# Reading a nanobody's interface with an archaeal glutaredoxin

The target is an archaeal glutaredoxin, from a family of small redox proteins. The binding site centres on one helix and the loop that follows it.

Target sequence: MSSVNEILAGAESDFVMFTTTVCPYCRRAKNMLDAKGLSVEEHDLSETPDLRIEVVTMTGHRTVPAIWDVRGDDPTFVGGSDDLLEYL

Starting nanobody: QVQLVETGGGLVQPGGSLRLSCTASGFTFKDYSMNWVRQAPGKGLEWLSGIVASTGKIYYADSVKGRFTISRDNAKNTLYLQMNSLQPDDTAVYFCAKIEYDPDAPGDDPIRRIWGQGTQVTVSS

In silico complex, binder last:
Amino acid sequence: MSSVNEILAGAESDFVMFTTTVCPYCRRAKNMLDAKGLSVEEHDLSETPDLRIEVVTMTGHRTVPAIWDVRGDDPTFVGGSDDLLEYL
Amino acid sequence: QVQLVETGGGLVQPGGSLRLSCTASGFTFKDYSMNWVRQAPGKGLEWLSGIVASTGKIYYADSVKGRFTISRDNAKNTLYLQMNSLQPDDTAVYFCAKIEYDPDAPGDDPIRRIWGQGTQVTVSS
């Protein structure tokens, strides 16, 4: 089973975003990144409760999207859609 | 009935140390991921640290990394937070939280956090 850290370490995109099947704020976040030419790897948590618990446990961020910037040497937790807006 | 009781708070001088305890009952403690959070006067909740039950992996907020240490003793059903190098802005009520997934929860919010009454930490000269 992949862990959050394995997903972040293996990503070849600029960002990693955890989502659910129906997620309007996830679409907003994706659109913001697309507008800046930044790529994102999406992971739908709807069917992976252990992974969803891990995201919450490691960040304190309970909602989706949960977004990391993985362009640097160490992944940086950005937060949700509103946090991404301020981050970019 | 799920119950979490935080203890070990108190008044301490800047630079001092405290160890907080969180005693759990009413559930199988070892199976659940746990967090520490705090609430400073007039502020919202601040996540501090977490330990993932399945992997044992430990995480810290940048504001406390290097100063605070989370640990658990599953035989005693107790979660700990060792706090060193305390400063006045660490003054807050500290809560431990049980993290659970409830697919039957009402609405689309299956992640629940259950916490206790909290324990007051005051850092003052």

Every structure and binding effect described here is computed, not measured. Residues are numbered sequentially along each chain, without an antibody numbering scheme.

Initially, the binder's Ser33, Asn35 and Val52 gather around target Thr57, while Trp47 and Tyr59 rest on target Met58. In CDR3, Tyr101 meets target Pro49 and Ile53, and Ile111 spans the helix and target Arg62. Each candidate is made from, and compared with, the incumbent, the best design so far.

## The helix face and its flanks

Together, Asn35Tyr, Tyr59His and Ile99Val are expected to leave the complex about as stable as before. Position 35 loses its hydrogen bond to the target's Thr57 backbone, but binder Trp47 gains one. His59 keeps target Met58 while releasing Asn5, and Val99 settles against target Ile53. Gains and losses may cancel, and the incumbent stays.

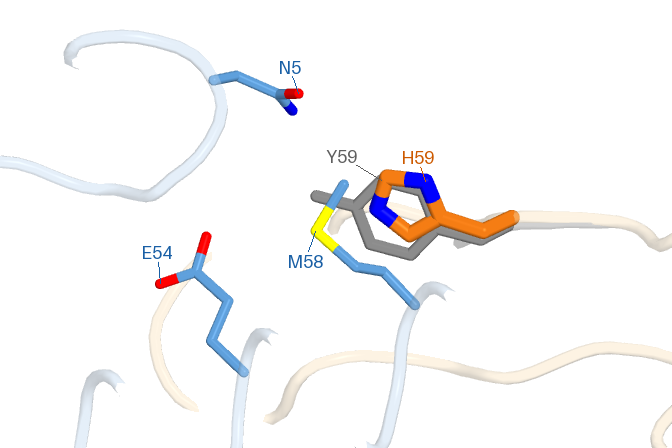
Tyr59His beside target Asn5 and Met58, with the old side chain gray, the new one orange and target residues blue. Only one of the repeated predictions is pictured each time, with dashes for its possible hydrogen bonds; only those that persist from model to model count as bonds in the text.

Once Gly50Gln, Ile51Gly and Val52Gln are made, the binder is predicted to grip far more loosely. No reliable bound arrangement emerges. All three CDR2 positions lay near target Thr57, where two long glutamines may not fit.

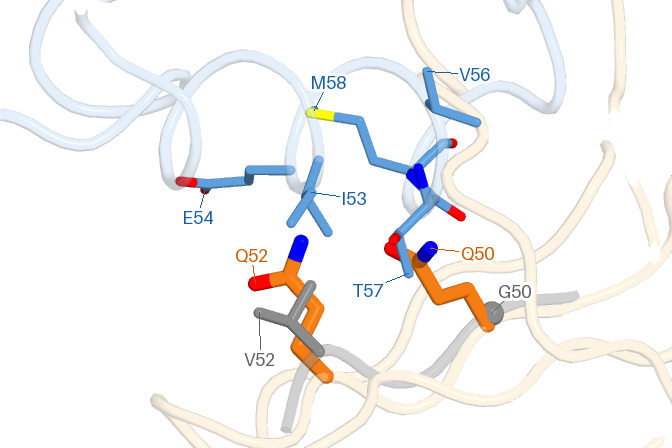
Val52Gln and Gly50Gln overlaid on the incumbent's pose, near target Glu54 and Thr57.

Introduced together, Ile99Leu, Pro110Ala and Arg113Tyr give an improved predicted affinity. Leu99 lies against target Ile53, Val56 and Thr57, which isoleucine only grazed. Tyr113 removes a positive charge beside target Arg62, and Ala110 eases off target Arg52.

Nearby, binder Gly107 and Asp108 gain backbone hydrogen bonds to target Arg52 and Arg62, respectively, while losses include binder Asp109's salt bridge to Arg62. Closer packing, less repulsion and a freer loop could each contribute. All three mutations are carried forward.

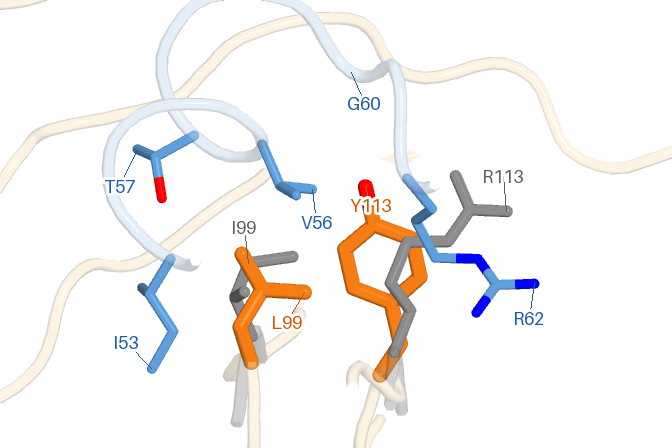
Ile99Leu and Arg113Tyr with target Ile53, Val56, Thr57 and Arg62.

The short version for Met34Leu, Gly50Asn and Ile111Thr: likely much worse binding. The candidate cannot be placed with confidence. Positions 34 and 50 only skimmed target Thr57, whereas Ile111 leaned on target Arg52 and Arg62. Smaller, polar threonine may cover their hydrocarbon stems poorly, though its effect is not isolated.

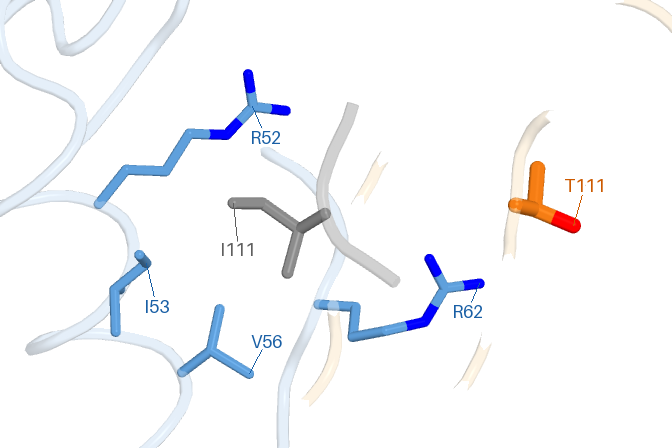
Ile111Thr overlaid on the incumbent's pose, near target Arg52 and Arg62.

Lys57Ser on this target: a probable wash in predicted affinity. The lysine only brushed target Asn5, and serine makes no lasting contact, suggesting a peripheral position. The incumbent keeps Lys57.

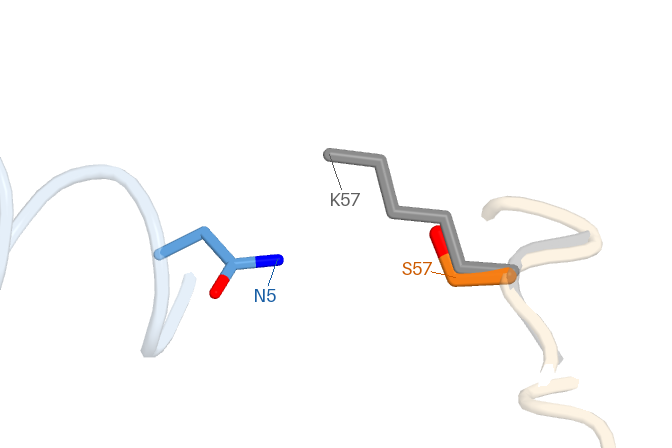
Lys57Ser near target Asn5.

## CDR3 between helix and loop

The computed binding call for Asp108Asn, Asp109Met and Tyr113Arg is a loss. Asn108 preserves a hydrogen bond to the target's Val64 backbone, and Met109 reaches a broad patch including target Leu45, Val55 and Val56. However, Arg113 again puts positive charge beside target Arg62, binder Leu99 leaves target Ile53, and binder Gly107 loses its hydrogen bond. These costs may outweigh the added packing.

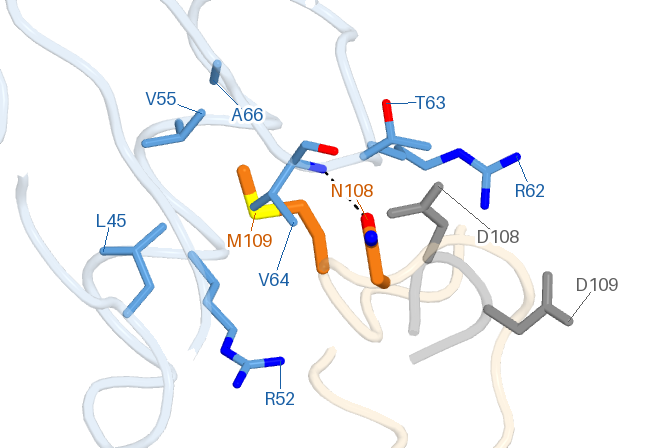
Asp109Met and Asp108Asn near target Arg52, Arg62 and Val64, with the old binder overlaid on the new pose.

Leu99Val alone is expected to weaken the complex. Valine still meets target Ile53 and Val56 but no longer Thr57, so leucine's extra reach seems to matter.

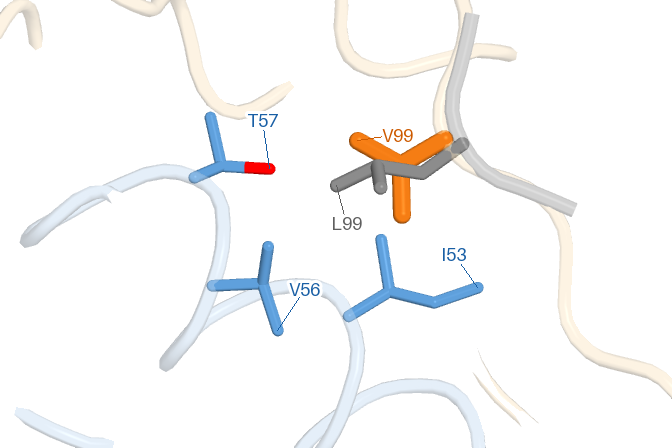
Leu99Val facing target Ile53, Val56 and Thr57.

## Around target Thr57 and Met58

With Val52Tyr, Lys57Gln and Ile111Phe in place, the modelled grip is far looser. No dependable complex forms in the prediction. Val52 fitted against target Glu54 and Thr57, and Ile111 against target Arg52 and Arg62. Aromatic rings could crowd either spot.

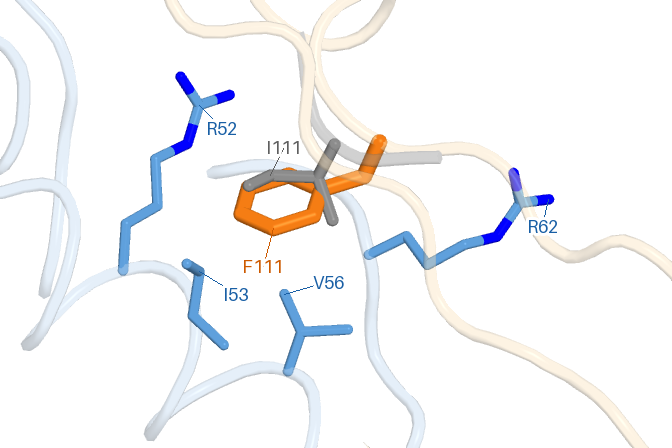
Ile111Phe with target Arg52, Ile53, Val56 and Arg62.

Introduced into the binder, Ser33Leu, Ile51Tyr and Tyr113Trp severely compromise predicted affinity. The new contacts are uncertain, but every mutation adds bulk. Little Ser33 already sat against target Thr57, making crowding there one possibility.

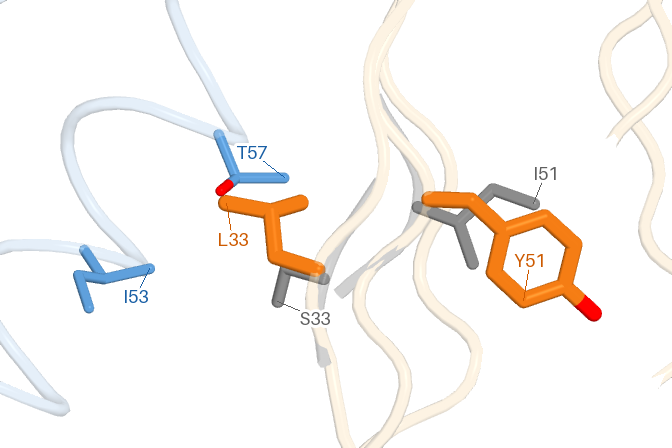
Ser33Leu and Ile51Tyr overlaid on the incumbent's pose, near target Ile53 and Thr57.

In short, Val52Tyr, Tyr59Val and Leu99Asn predict much worse binding. No convincing placement is found. Valine cannot reproduce Tyr59's hydrogen bond to target Asn5, and asparagine brings a polar amide to the position facing the target's nonpolar Ile53 and Val56. Either could hurt, as could the ring at binder position 52.

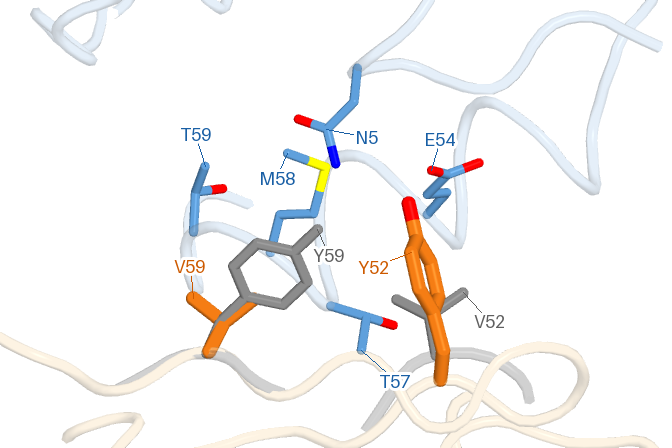
Val52Tyr and Tyr59Val overlaid on the incumbent's pose, near target Asn5, Thr57 and Met58.

Val52Arg on its own: a large predicted impairment. Although target Glu54 offers an opposite charge, the binder finds no well-defined position. A long, charged side chain probably fits badly where compact valine met target Glu54 and Thr57.

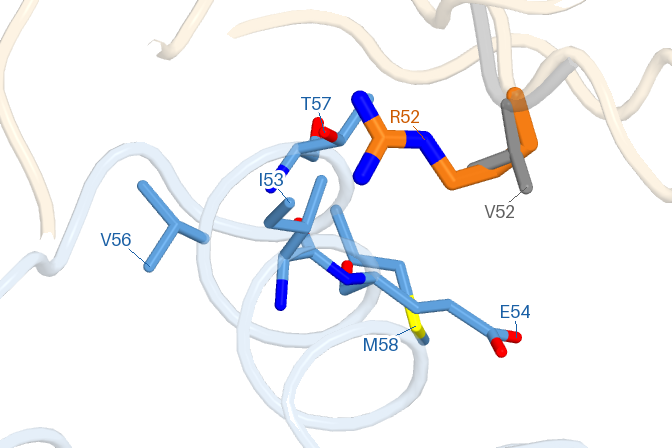
Val52Arg overlaid on the incumbent's pose, near target Glu54 and Thr57.

The modelled binding call for Tyr59Leu is a large loss, with no trustworthy bound structure. Tyrosine both hydrogen-bonded to target Asn5 and covered Met58. Histidine was tolerated here in an earlier combination without that bond, so a flat, polar ring may matter more than the bond itself.

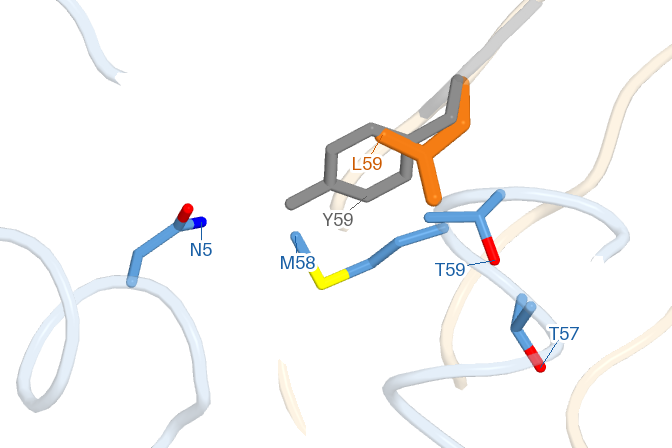
Tyr59Leu overlaid on the incumbent's pose, near target Asn5 and Met58.

## CDR1 and the span of CDR3

Ser33Gln, Ile51His and Asp108Ile are expected to weaken the complex greatly. Its geometry is unresolved. Asp108 lay against target Thr63 and hydrogen-bonded to the Val64 backbone, a bond isoleucine's side chain cannot make. Gln33 may also crowd target Thr57.

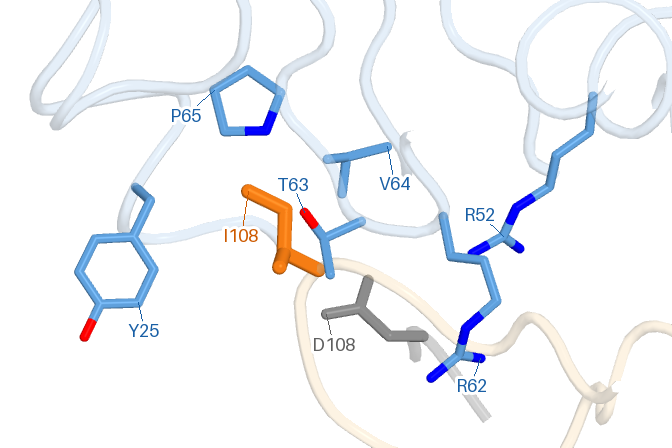
Asp108Ile overlaid on the incumbent's pose, near target Arg62, Thr63 and Val64.

Once Val52Thr, Tyr101Asn and Tyr113Trp are made, the binder is predicted to hold on far more weakly. Threonine adds polarity at the helix, asparagine removes the ring that met target Pro49, and tryptophan adds bulk near target Val56 and Gly60. Without a credible bound model, these effects cannot be separated.

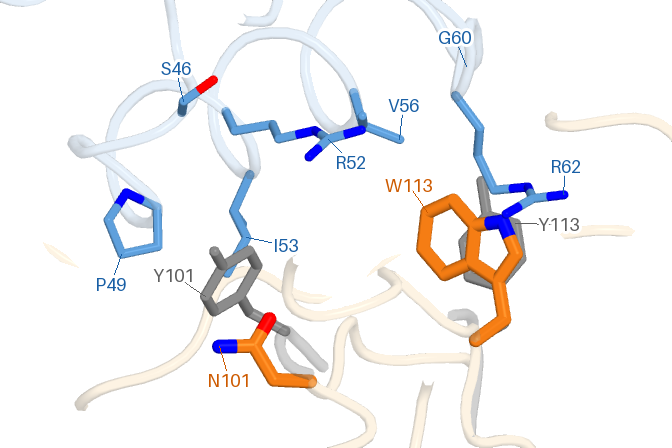
Tyr101Asn and Tyr113Trp overlaid on the incumbent's pose, near target Pro49, Val56 and Gly60.

Introduced together, Ser33Asn, Leu99Met and Gly107Asp sharply reduce computed affinity, and the binding mode is uncertain. The first two alter side chains that rested on target Thr57. Replacing flexible Gly107 might also disturb its backbone hydrogen bond to target Arg52.

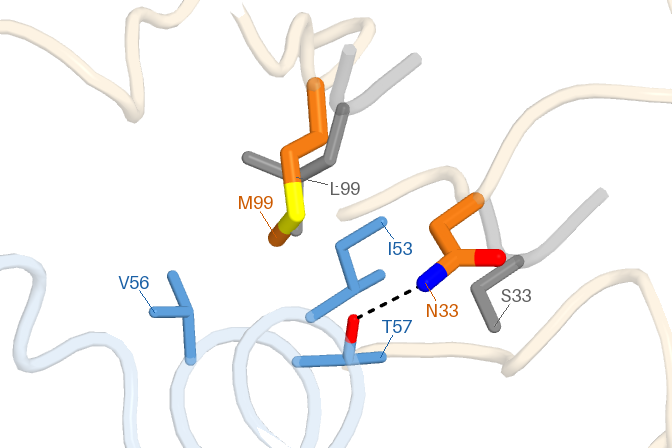
Leu99Met and Ser33Asn with target Ile53, Val56 and Thr57.

The short version for Tyr101Val: better predicted binding. Valine keeps target Pro49 and adds Ile53. Binder Ile111 also gains Ile53, although its packing on target Arg62 and binder Asp108's backbone bond to that arginine are lost. A compact nonpolar residue may let CDR3 sit more snugly on the helix. This candidate becomes the incumbent.

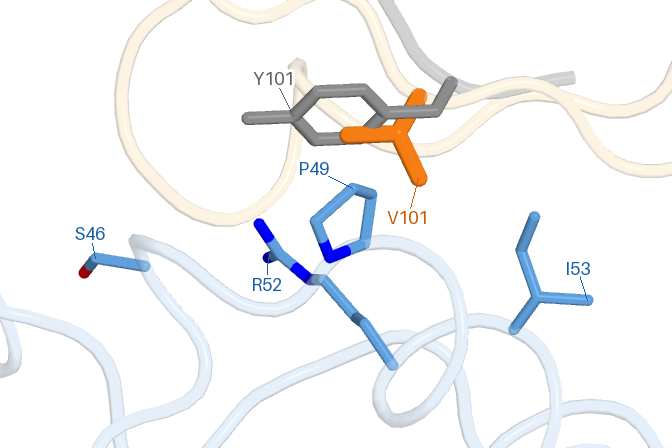
Tyr101Val beside target Pro49 and Ile53.

Leu99Val, Val101Tyr and Arg112Lys on this target: a large expected impairment. Binder positions 101 and 111 both lose target Ile53, and position 112 gives up its faint touch on target Arg62. Val99 keeps target Ile53 and Val56, though it was unfavorable alone. A new salt bridge from binder Asp108 to target Arg52 apparently cannot compensate.

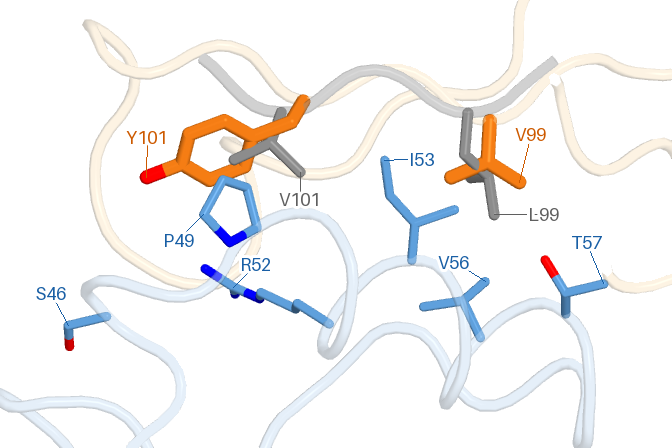
Leu99Val and Val101Tyr with target Pro49, Ile53 and Val56.

## The whole interface

The best design carries Ile99Leu, Tyr101Val, Pro110Ala and Arg113Tyr. It is predicted to bind far better than the start, with moderate confidence in its modelled interface.

Final nanobody: QVQLVETGGGLVQPGGSLRLSCTASGFTFKDYSMNWVRQAPGKGLEWLSGIVASTGKIYYADSVKGRFTISRDNAKNTLYLQMNSLQPDDTAVYFCAKLEVDPDAPGDDAIRYIWGQGTQVTVSS

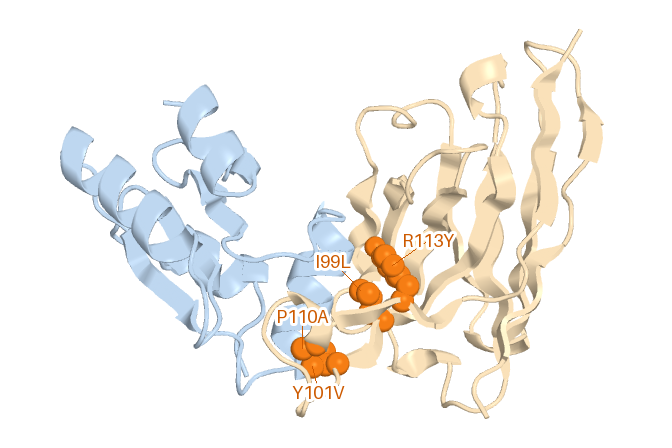
The final complex, with the target pale blue, the binder pale orange and the mutated side chains as orange spheres.

The predictions favor aliphatic side chains over the target's Pro49, Ile53 and Val56 patch: leucine at binder position 99, valine at 101 and isoleucine at 111. Binder Gly107, Asp108 and Ile111 add hydrogen bonds to target Arg52, Val64 and Arg62, respectively. Neutral Tyr113 appears to suit target Arg62 better than arginine does, although that change is never isolated.

Around target Thr57 and Met58, the favored design keeps small Ser33, compact Val52, and aromatic Trp47 and Tyr59. The predictions argue against valine at binder position 99, arginine at 52 and leucine at 59. More tentatively, since the evidence comes from combined mutations, they discourage extra bulk at 33 and 50, and polar replacements for the residues covering the helix.